# Antibody Fv design against an acyl carrier protein

The most distinctive residue of the site was a serine at the start of a helix, the one that in acyl carrier proteins normally bears the phosphopantetheine arm. The target was an acyl carrier protein from a Betaproteobacteria bacterium, and the binder was an antibody Fv. None of these binders was made or assayed, and all structures and outcomes were computed.

Target sequence: MRIDADLPDLAVYDEIITIFVERLNVTVPSLDADLLASGVLDSLALVELLVQLEGRYGIQIALETLDFDDFRSVAAIAAFIARERANGAKVQPLQ

Starting design: VH: QVQLVQSGAEVKKPGASVKVSCKASGYTFNSYLSVWVRQAPGQGLEWMGDLLVVVELTFYSENFKGRVTMTRDTSTSTVYMELSSLRSEDTAVYYCARLNTETRSLYHWGQGTLVTVSS VL: DIQMTQSPSSLSASVGDRVTITCQASQDISGELSWYQQKPGKAPKLLIYYADNLADGVPSRFSGSGSGQDYTLTISSLQPEDFATYYCLQSKSGPRTFGQGTKLEIK

Binder residues carry H: or L: for the heavy or light chain, and target residues have no prefix. Numbering is sequential along each chain and follows no antibody scheme. Each trial modified the working design, meaning the best one so far.

Trial 1. H:Val55Asn/H:Arg104Phe changed CDR-H2 and CDR-H3 of the starting design, which had no reliable placement on the target and thus no assignable contacts. The variant's predicted grip was looser than before. It could not be placed either, so no contacts explained the decline.

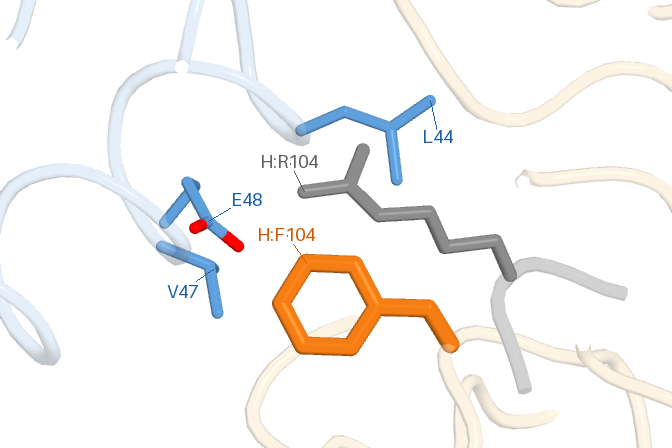
H:Arg104Phe, with the old side chain gray, the new one orange, and target Leu44, Val47 and Glu48 blue. Throughout, dashed lines are the polar contacts of just the one model drawn; some don't hold up in repeat predictions, and the text doesn't count them.

Trial 2. H:Arg104Ile/L:Ser93Thr removed a charge from CDR-H3 and added a methyl group in CDR-L3, again at positions with unknown contacts. The computed effect was unfavorable for binding. The binding mode stayed unresolved, leaving the cause open, and the starting design was retained.

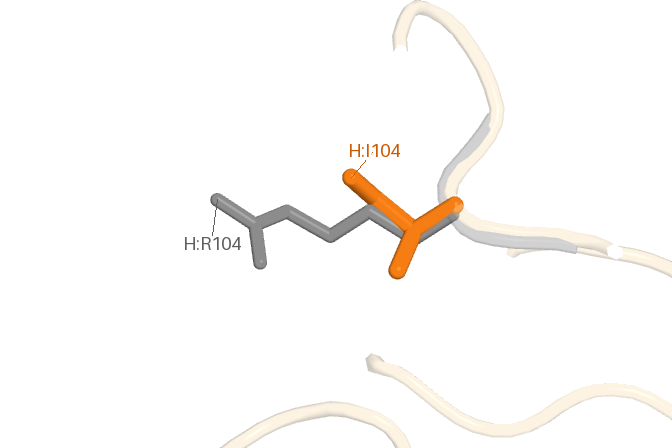
H:Arg104Ile, with no target residue near enough to be drawn.

Trial 3. H:Val55Phe exchanged a small branched side chain, with no established partners, for an aromatic ring. When it went into the binder, predicted affinity rose sharply, and the variant became the working design. The complex now had a defined arrangement, with H:Phe55 against Leu50, Leu66, Asp67, Phe68 and Phe71. The ring probably anchored the antibody by filling a largely hydrophobic pocket that valine was too short to occupy.

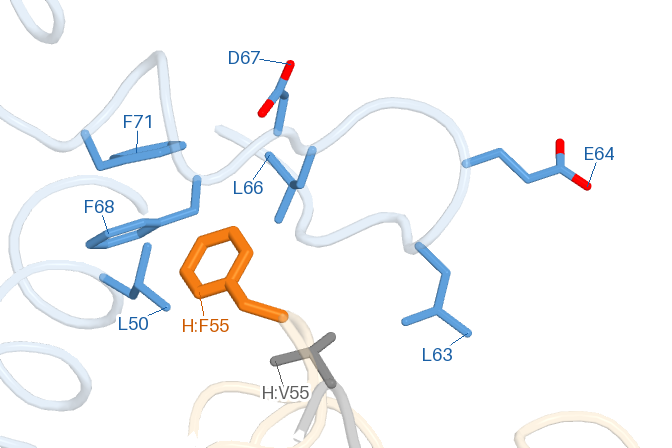
H:Val55Phe among target residues including Leu50, Leu66, Phe68 and Phe71.

Trial 4. H:Leu52Val shortened a CDR-H2 residue that rested on Leu46. The predicted binding verdict was an improvement, and the replacement was carried forward. H:Val52 met Ser43, Leu46 and Val47, while Leu46 gained contact with H:Phe55 and lost it with H:Phe59. The smaller side chain may have let the loop settle closer to the target helix.

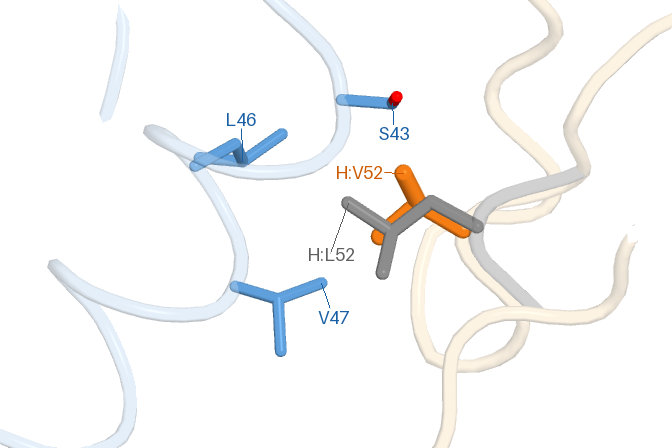
H:Leu52Val beside target Ser43, Leu46 and Val47.

Trial 5. H:Phe59Glu put an acid in place of a CDR-H2 ring lying against Leu36, Asp42 and Ser43. The variant's modelled hold was far looser than the working design's. It had no dependable placement, plausibly because glutamate gave up nonpolar packing and brought a negative charge near Asp42.

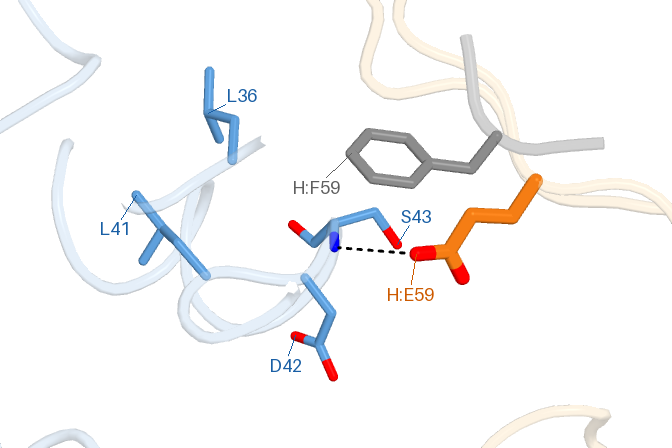
H:Phe59Glu with target Leu36, Leu41, Asp42 and Ser43.

Trial 6. H:Phe55Leu replaced the ring that sat among Leu46, Leu50, Leu66, Asp67, Phe68 and Phe71. The effect on predicted binding was unfavorable. Leucine kept the hydrophobic partners but missed Asp67, and H:Phe59 lost Leu36. A smaller aliphatic group apparently suited the pocket's chemistry but filled it less well.

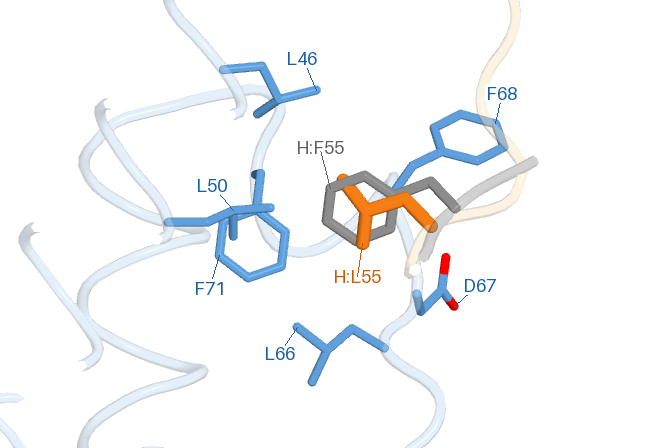
H:Phe55Leu with target Leu46, Leu50, Leu66, Asp67, Phe68 and Phe71.

Trial 7. H:Phe59Gly/L:Gly94Trp removed the ring covering Leu36, Asp42 and Ser43 and enlarged a CDR-L3 residue that grazed Asp42. With both in the binder, expected affinity fell steeply. No trustworthy complex emerged. Lost packing, crowding by tryptophan, or both could have been responsible.

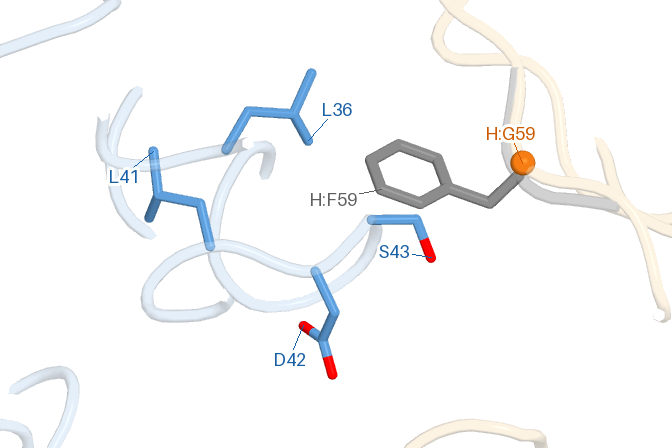
H:Phe59Gly with target Leu36, Leu41, Asp42 and Ser43.

Trial 8. H:Thr28Met/H:Asp50Tyr altered a CDR-H1 threonine without lasting target contact and a CDR-H2 aspartate that touched and hydrogen-bonded to Ser43. The computed verdict was much worse binding. The antibody's position became uncertain. Tyrosine may have been too bulky beside the serine, although the pair did not isolate its effect.

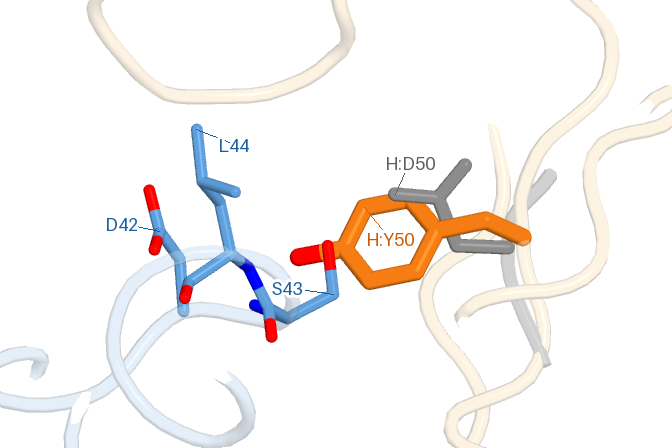
H:Asp50Tyr near target Asp42, Ser43 and Leu44.

Trial 9. H:Asn30His/L:Gly94Ile changed two marginal contacts, the first brushing Ile61 and Ala62 and the second Asp42. The predicted grip was about as tight as before, and neither replacement was kept. H:His30 lay against Leu63 and L:Ile94 against Asp42. H:Leu33 and H:Thr101 both reached Leu44, while H:Leu33 left Val47. The added contacts brought no evident net benefit.

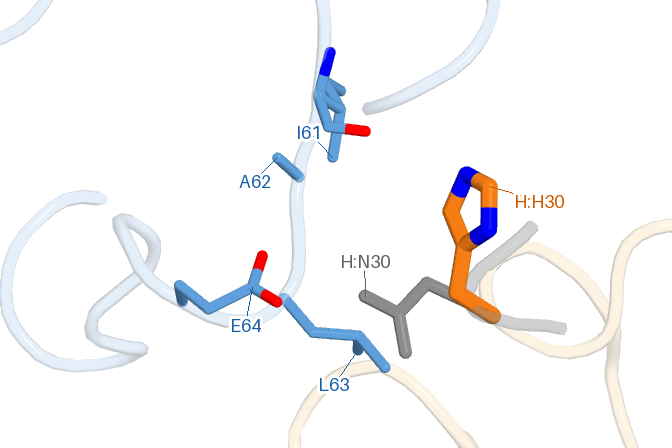
H:Asn30His beside target Ile61, Ala62, Leu63 and Glu64.

Trial 10. H:Phe55Arg/H:Thr101Phe replaced the ring in the hydrophobic pocket and a CDR-H3 threonine touching Val47. The modelled effect was strongly unfavorable for binding. The variant had no clear binding mode. Burying a charge among leucines and phenylalanines was a likely penalty, though added bulk at H:101 could have contributed.

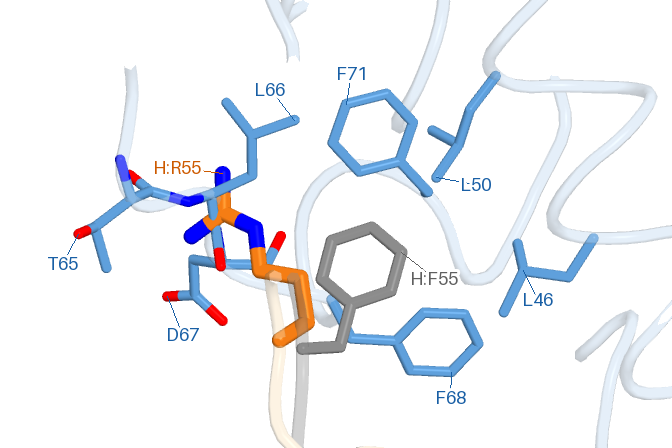
H:Phe55Arg among target residues including Leu46, Leu50, Phe68 and Phe71.

Trial 11. H:Val54Thr swapped a methyl for a hydroxyl on a CDR-H2 side chain contacting Ile61 and Leu66. When this was introduced, predicted affinity dropped greatly, and the complex lost its defined arrangement. Because the two residues are similar in shape, the probable cost was a polar group stripped of water against a nonpolar surface.

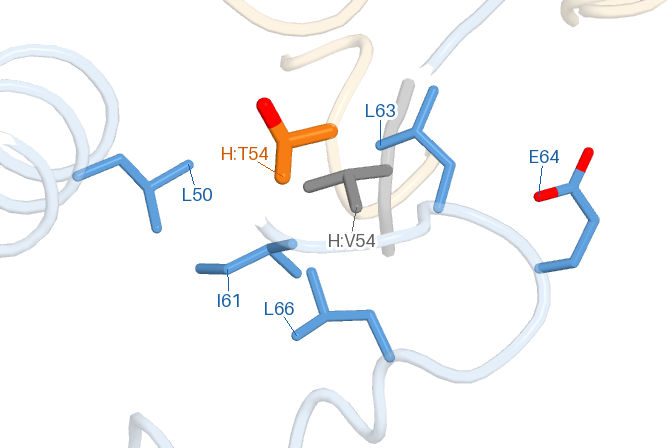
H:Val54Thr with target Leu50, Ile61, Leu63, Glu64 and Leu66.

Trial 12. H:Phe55Tyr/H:Arg104Lys added a hydroxyl to the pocket ring and exchanged the arginine lying on Leu44 for another basic residue. The verdict on predicted binding was a severe worsening. New contacts could not be assigned. The pocket may have offered the hydroxyl neither room nor a partner, but lysine's share remained unknown.

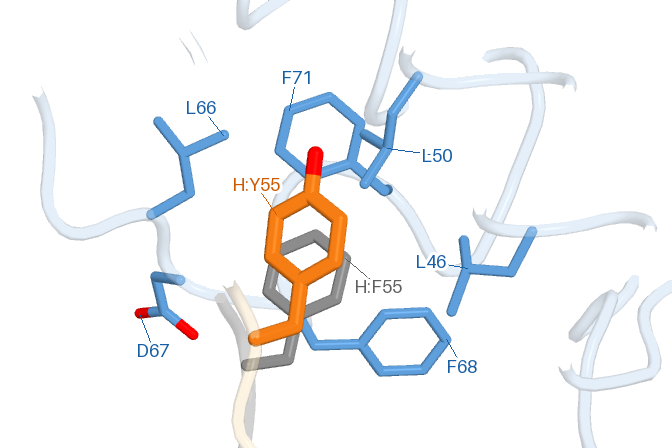
H:Phe55Tyr among target residues including Leu50, Leu66, Phe68 and Phe71.

Trial 13. H:Asp50Gln made the hydrogen-bond partner of Ser43 longer and neutral. The variant's computed grip was far weaker, and its position on the target was unreliable. Glutamine can also form hydrogen bonds, so aspartate's charge or shorter reach seemed to matter.

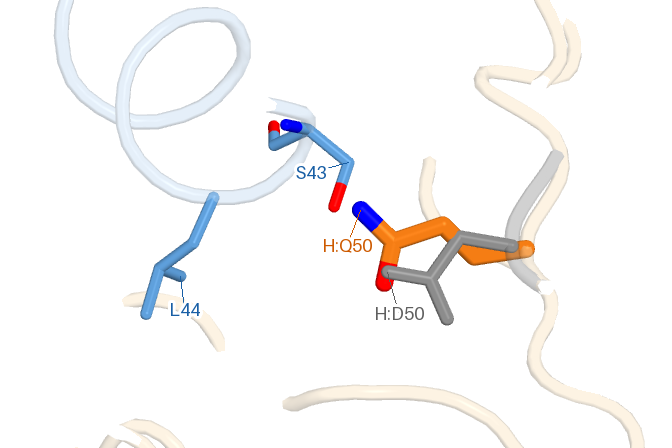
H:Asp50Gln beside target Ser43 and Leu44.

Trial 14. H:Ser31Gly removed a CDR-H1 side chain that only skimmed Ile61. The predicted effect was roughly neutral for binding, and the working design stood. Glycine made no persistent contact, suggesting that the serine's light touch had contributed little.

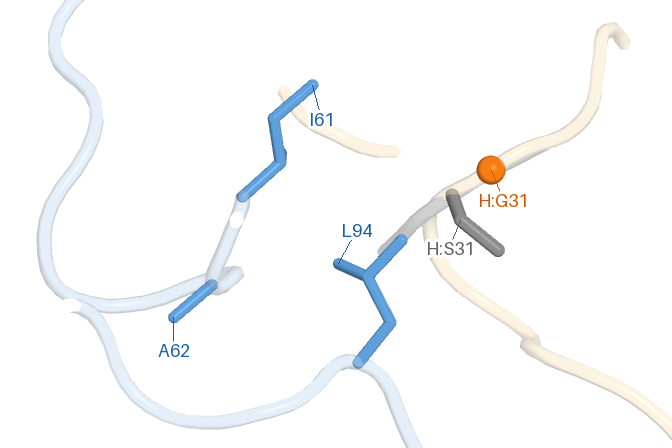
H:Ser31Gly with target Ile61, Ala62 and Leu94.

Trial 15. H:Phe59Met substituted a flexible nonpolar chain for the ring on Leu36, Asp42 and Ser43. With methionine in the binder, expected affinity fell a long way, and no reliable complex remained. Hydrophobicity alone appeared insufficient here, and the flat, rigid shape of the ring probably counted too.

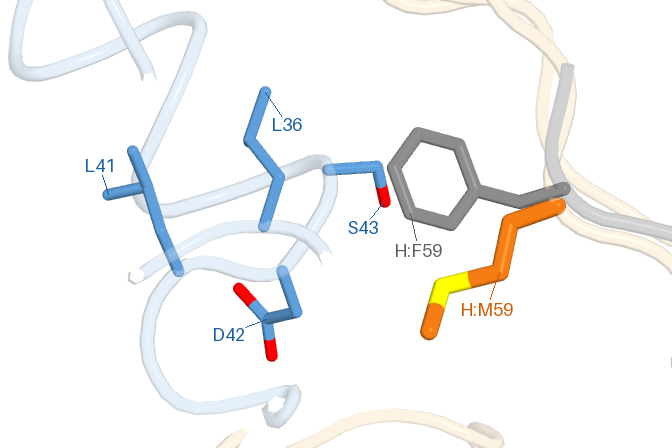
H:Phe59Met with target Leu36, Leu41, Asp42 and Ser43.

Trial 16. H:Asp50Asn/H:Phe59Tyr made conservative changes to two neighbors of Ser43, its hydrogen-bond partner and the ring that also met Leu36 and Asp42. The modelled verdict was much poorer binding. The antibody could no longer be placed with confidence. Either the lost charge or the added hydroxyl might have disturbed a close fit around the serine.

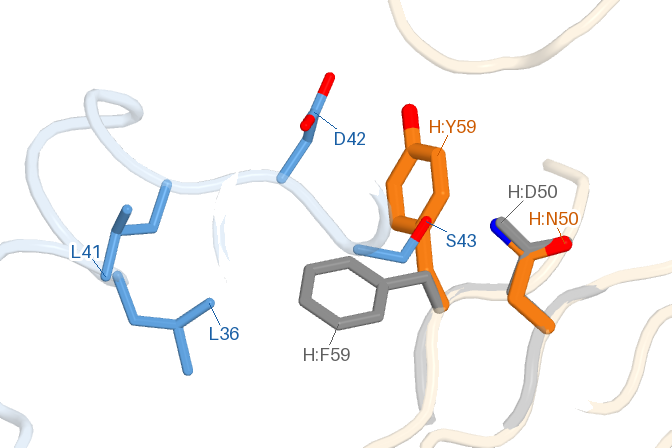
H:Asp50Asn/H:Phe59Tyr with target Leu36, Leu41, Asp42 and Ser43.

Trial 17. H:Tyr32Leu/H:Leu99Phe changed a CDR-H1 tyrosine with no stable target contact and a CDR-H3 leucine that just reached Leu44. The predicted grip was tighter than before, and both replacements entered the working design. H:Phe99 pressed against Leu44 and Val47, H:Leu32 lightly met Val47 and Leu50, and the unchanged H:Phe29 gained Val51, Glu54 and Ile61. Redistributing bulk between the loops may have improved their fit along the helix, but neither replacement could be credited alone.

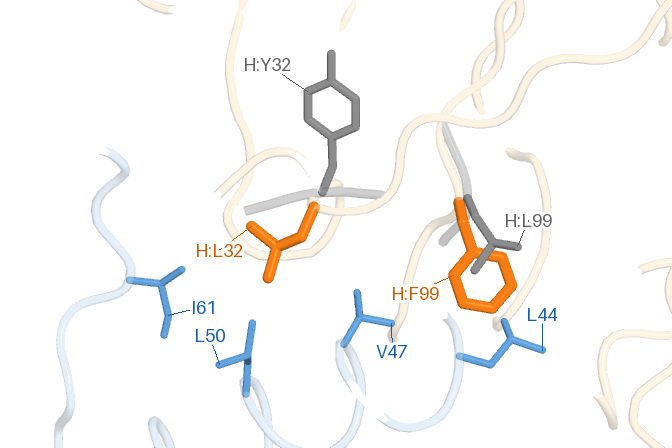
H:Tyr32Leu/H:Leu99Phe with target Leu44, Val47, Leu50 and Ile61.

Trial 18. L:Ser91Val put a nonpolar side chain at a CDR-L3 position in glancing contact with Leu44. The computed effect on binding was about neutral, and the replacement was not adopted. Valine still only grazed Leu44. The salt bridge from H:Arg104 to Glu48 and the backbone hydrogen bond from L:Gly94 to Asp42 disappeared, which suggested that neither was decisive.

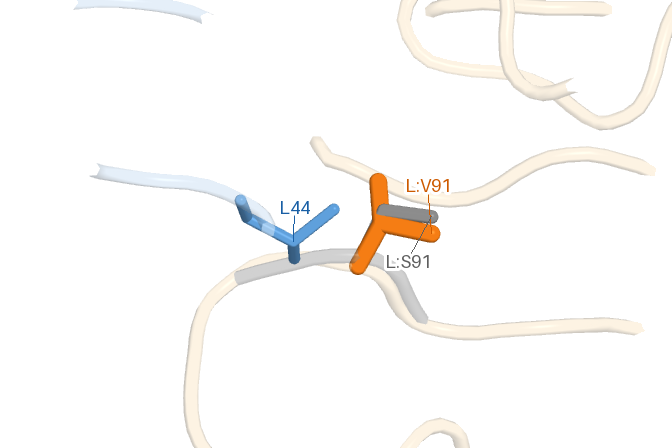
L:Ser91Val beside target Leu44.

The best design overall came from trial 17 and carried H:Tyr32Leu/H:Leu52Val/H:Val55Phe/H:Leu99Phe. It was predicted to bind far better than the start, through a confidently modelled interface.

Final design: VH: QVQLVQSGAEVKKPGASVKVSCKASGYTFNSLLSVWVRQAPGQGLEWMGDLVVVFELTFYSENFKGRVTMTRDTSTSTVYMELSSLRSEDTAVYYCARFNTETRSLYHWGQGTLVTVSS VL: DIQMTQSPSSLSASVGDRVTITCQASQDISGELSWYQQKPGKAPKLLIYYADNLADGVPSRFSGSGSGQDYTLTISSLQPEDFATYYCLQSKSGPRTFGQGTKLEIK

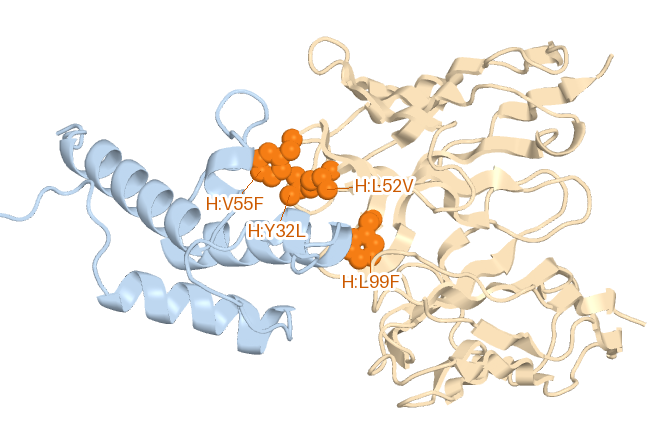
The final complex, with the target pale blue, the binder pale orange, and side chains that differ from the start as orange spheres.

The predictions favored a mostly hydrophobic interface led by CDR-H2. Its anchor was phenylalanine at H:55, in the pocket lined by Leu46, Leu50, Leu66, Phe68 and Phe71, supported by compact, nonpolar valines at H:52 and H:54. Around Ser43, they favored a short, acidic hydrogen-bond partner at H:50 and a plain aromatic ring at H:59. Leucine at H:32 together with phenylalanine at H:99 extended the packing along the helix from Leu44 to Glu54, with H:Phe29 joining in.

The predictions disfavored smaller side chains at H:55, a hydroxyl at H:54, and every tested departure from H:Asp50 or H:Phe59. Polar or charged residues at H:55 also fared poorly, though each was tried alongside another replacement. Modest changes at the rim, at H:30, H:31 and L:91, offered no predicted gain.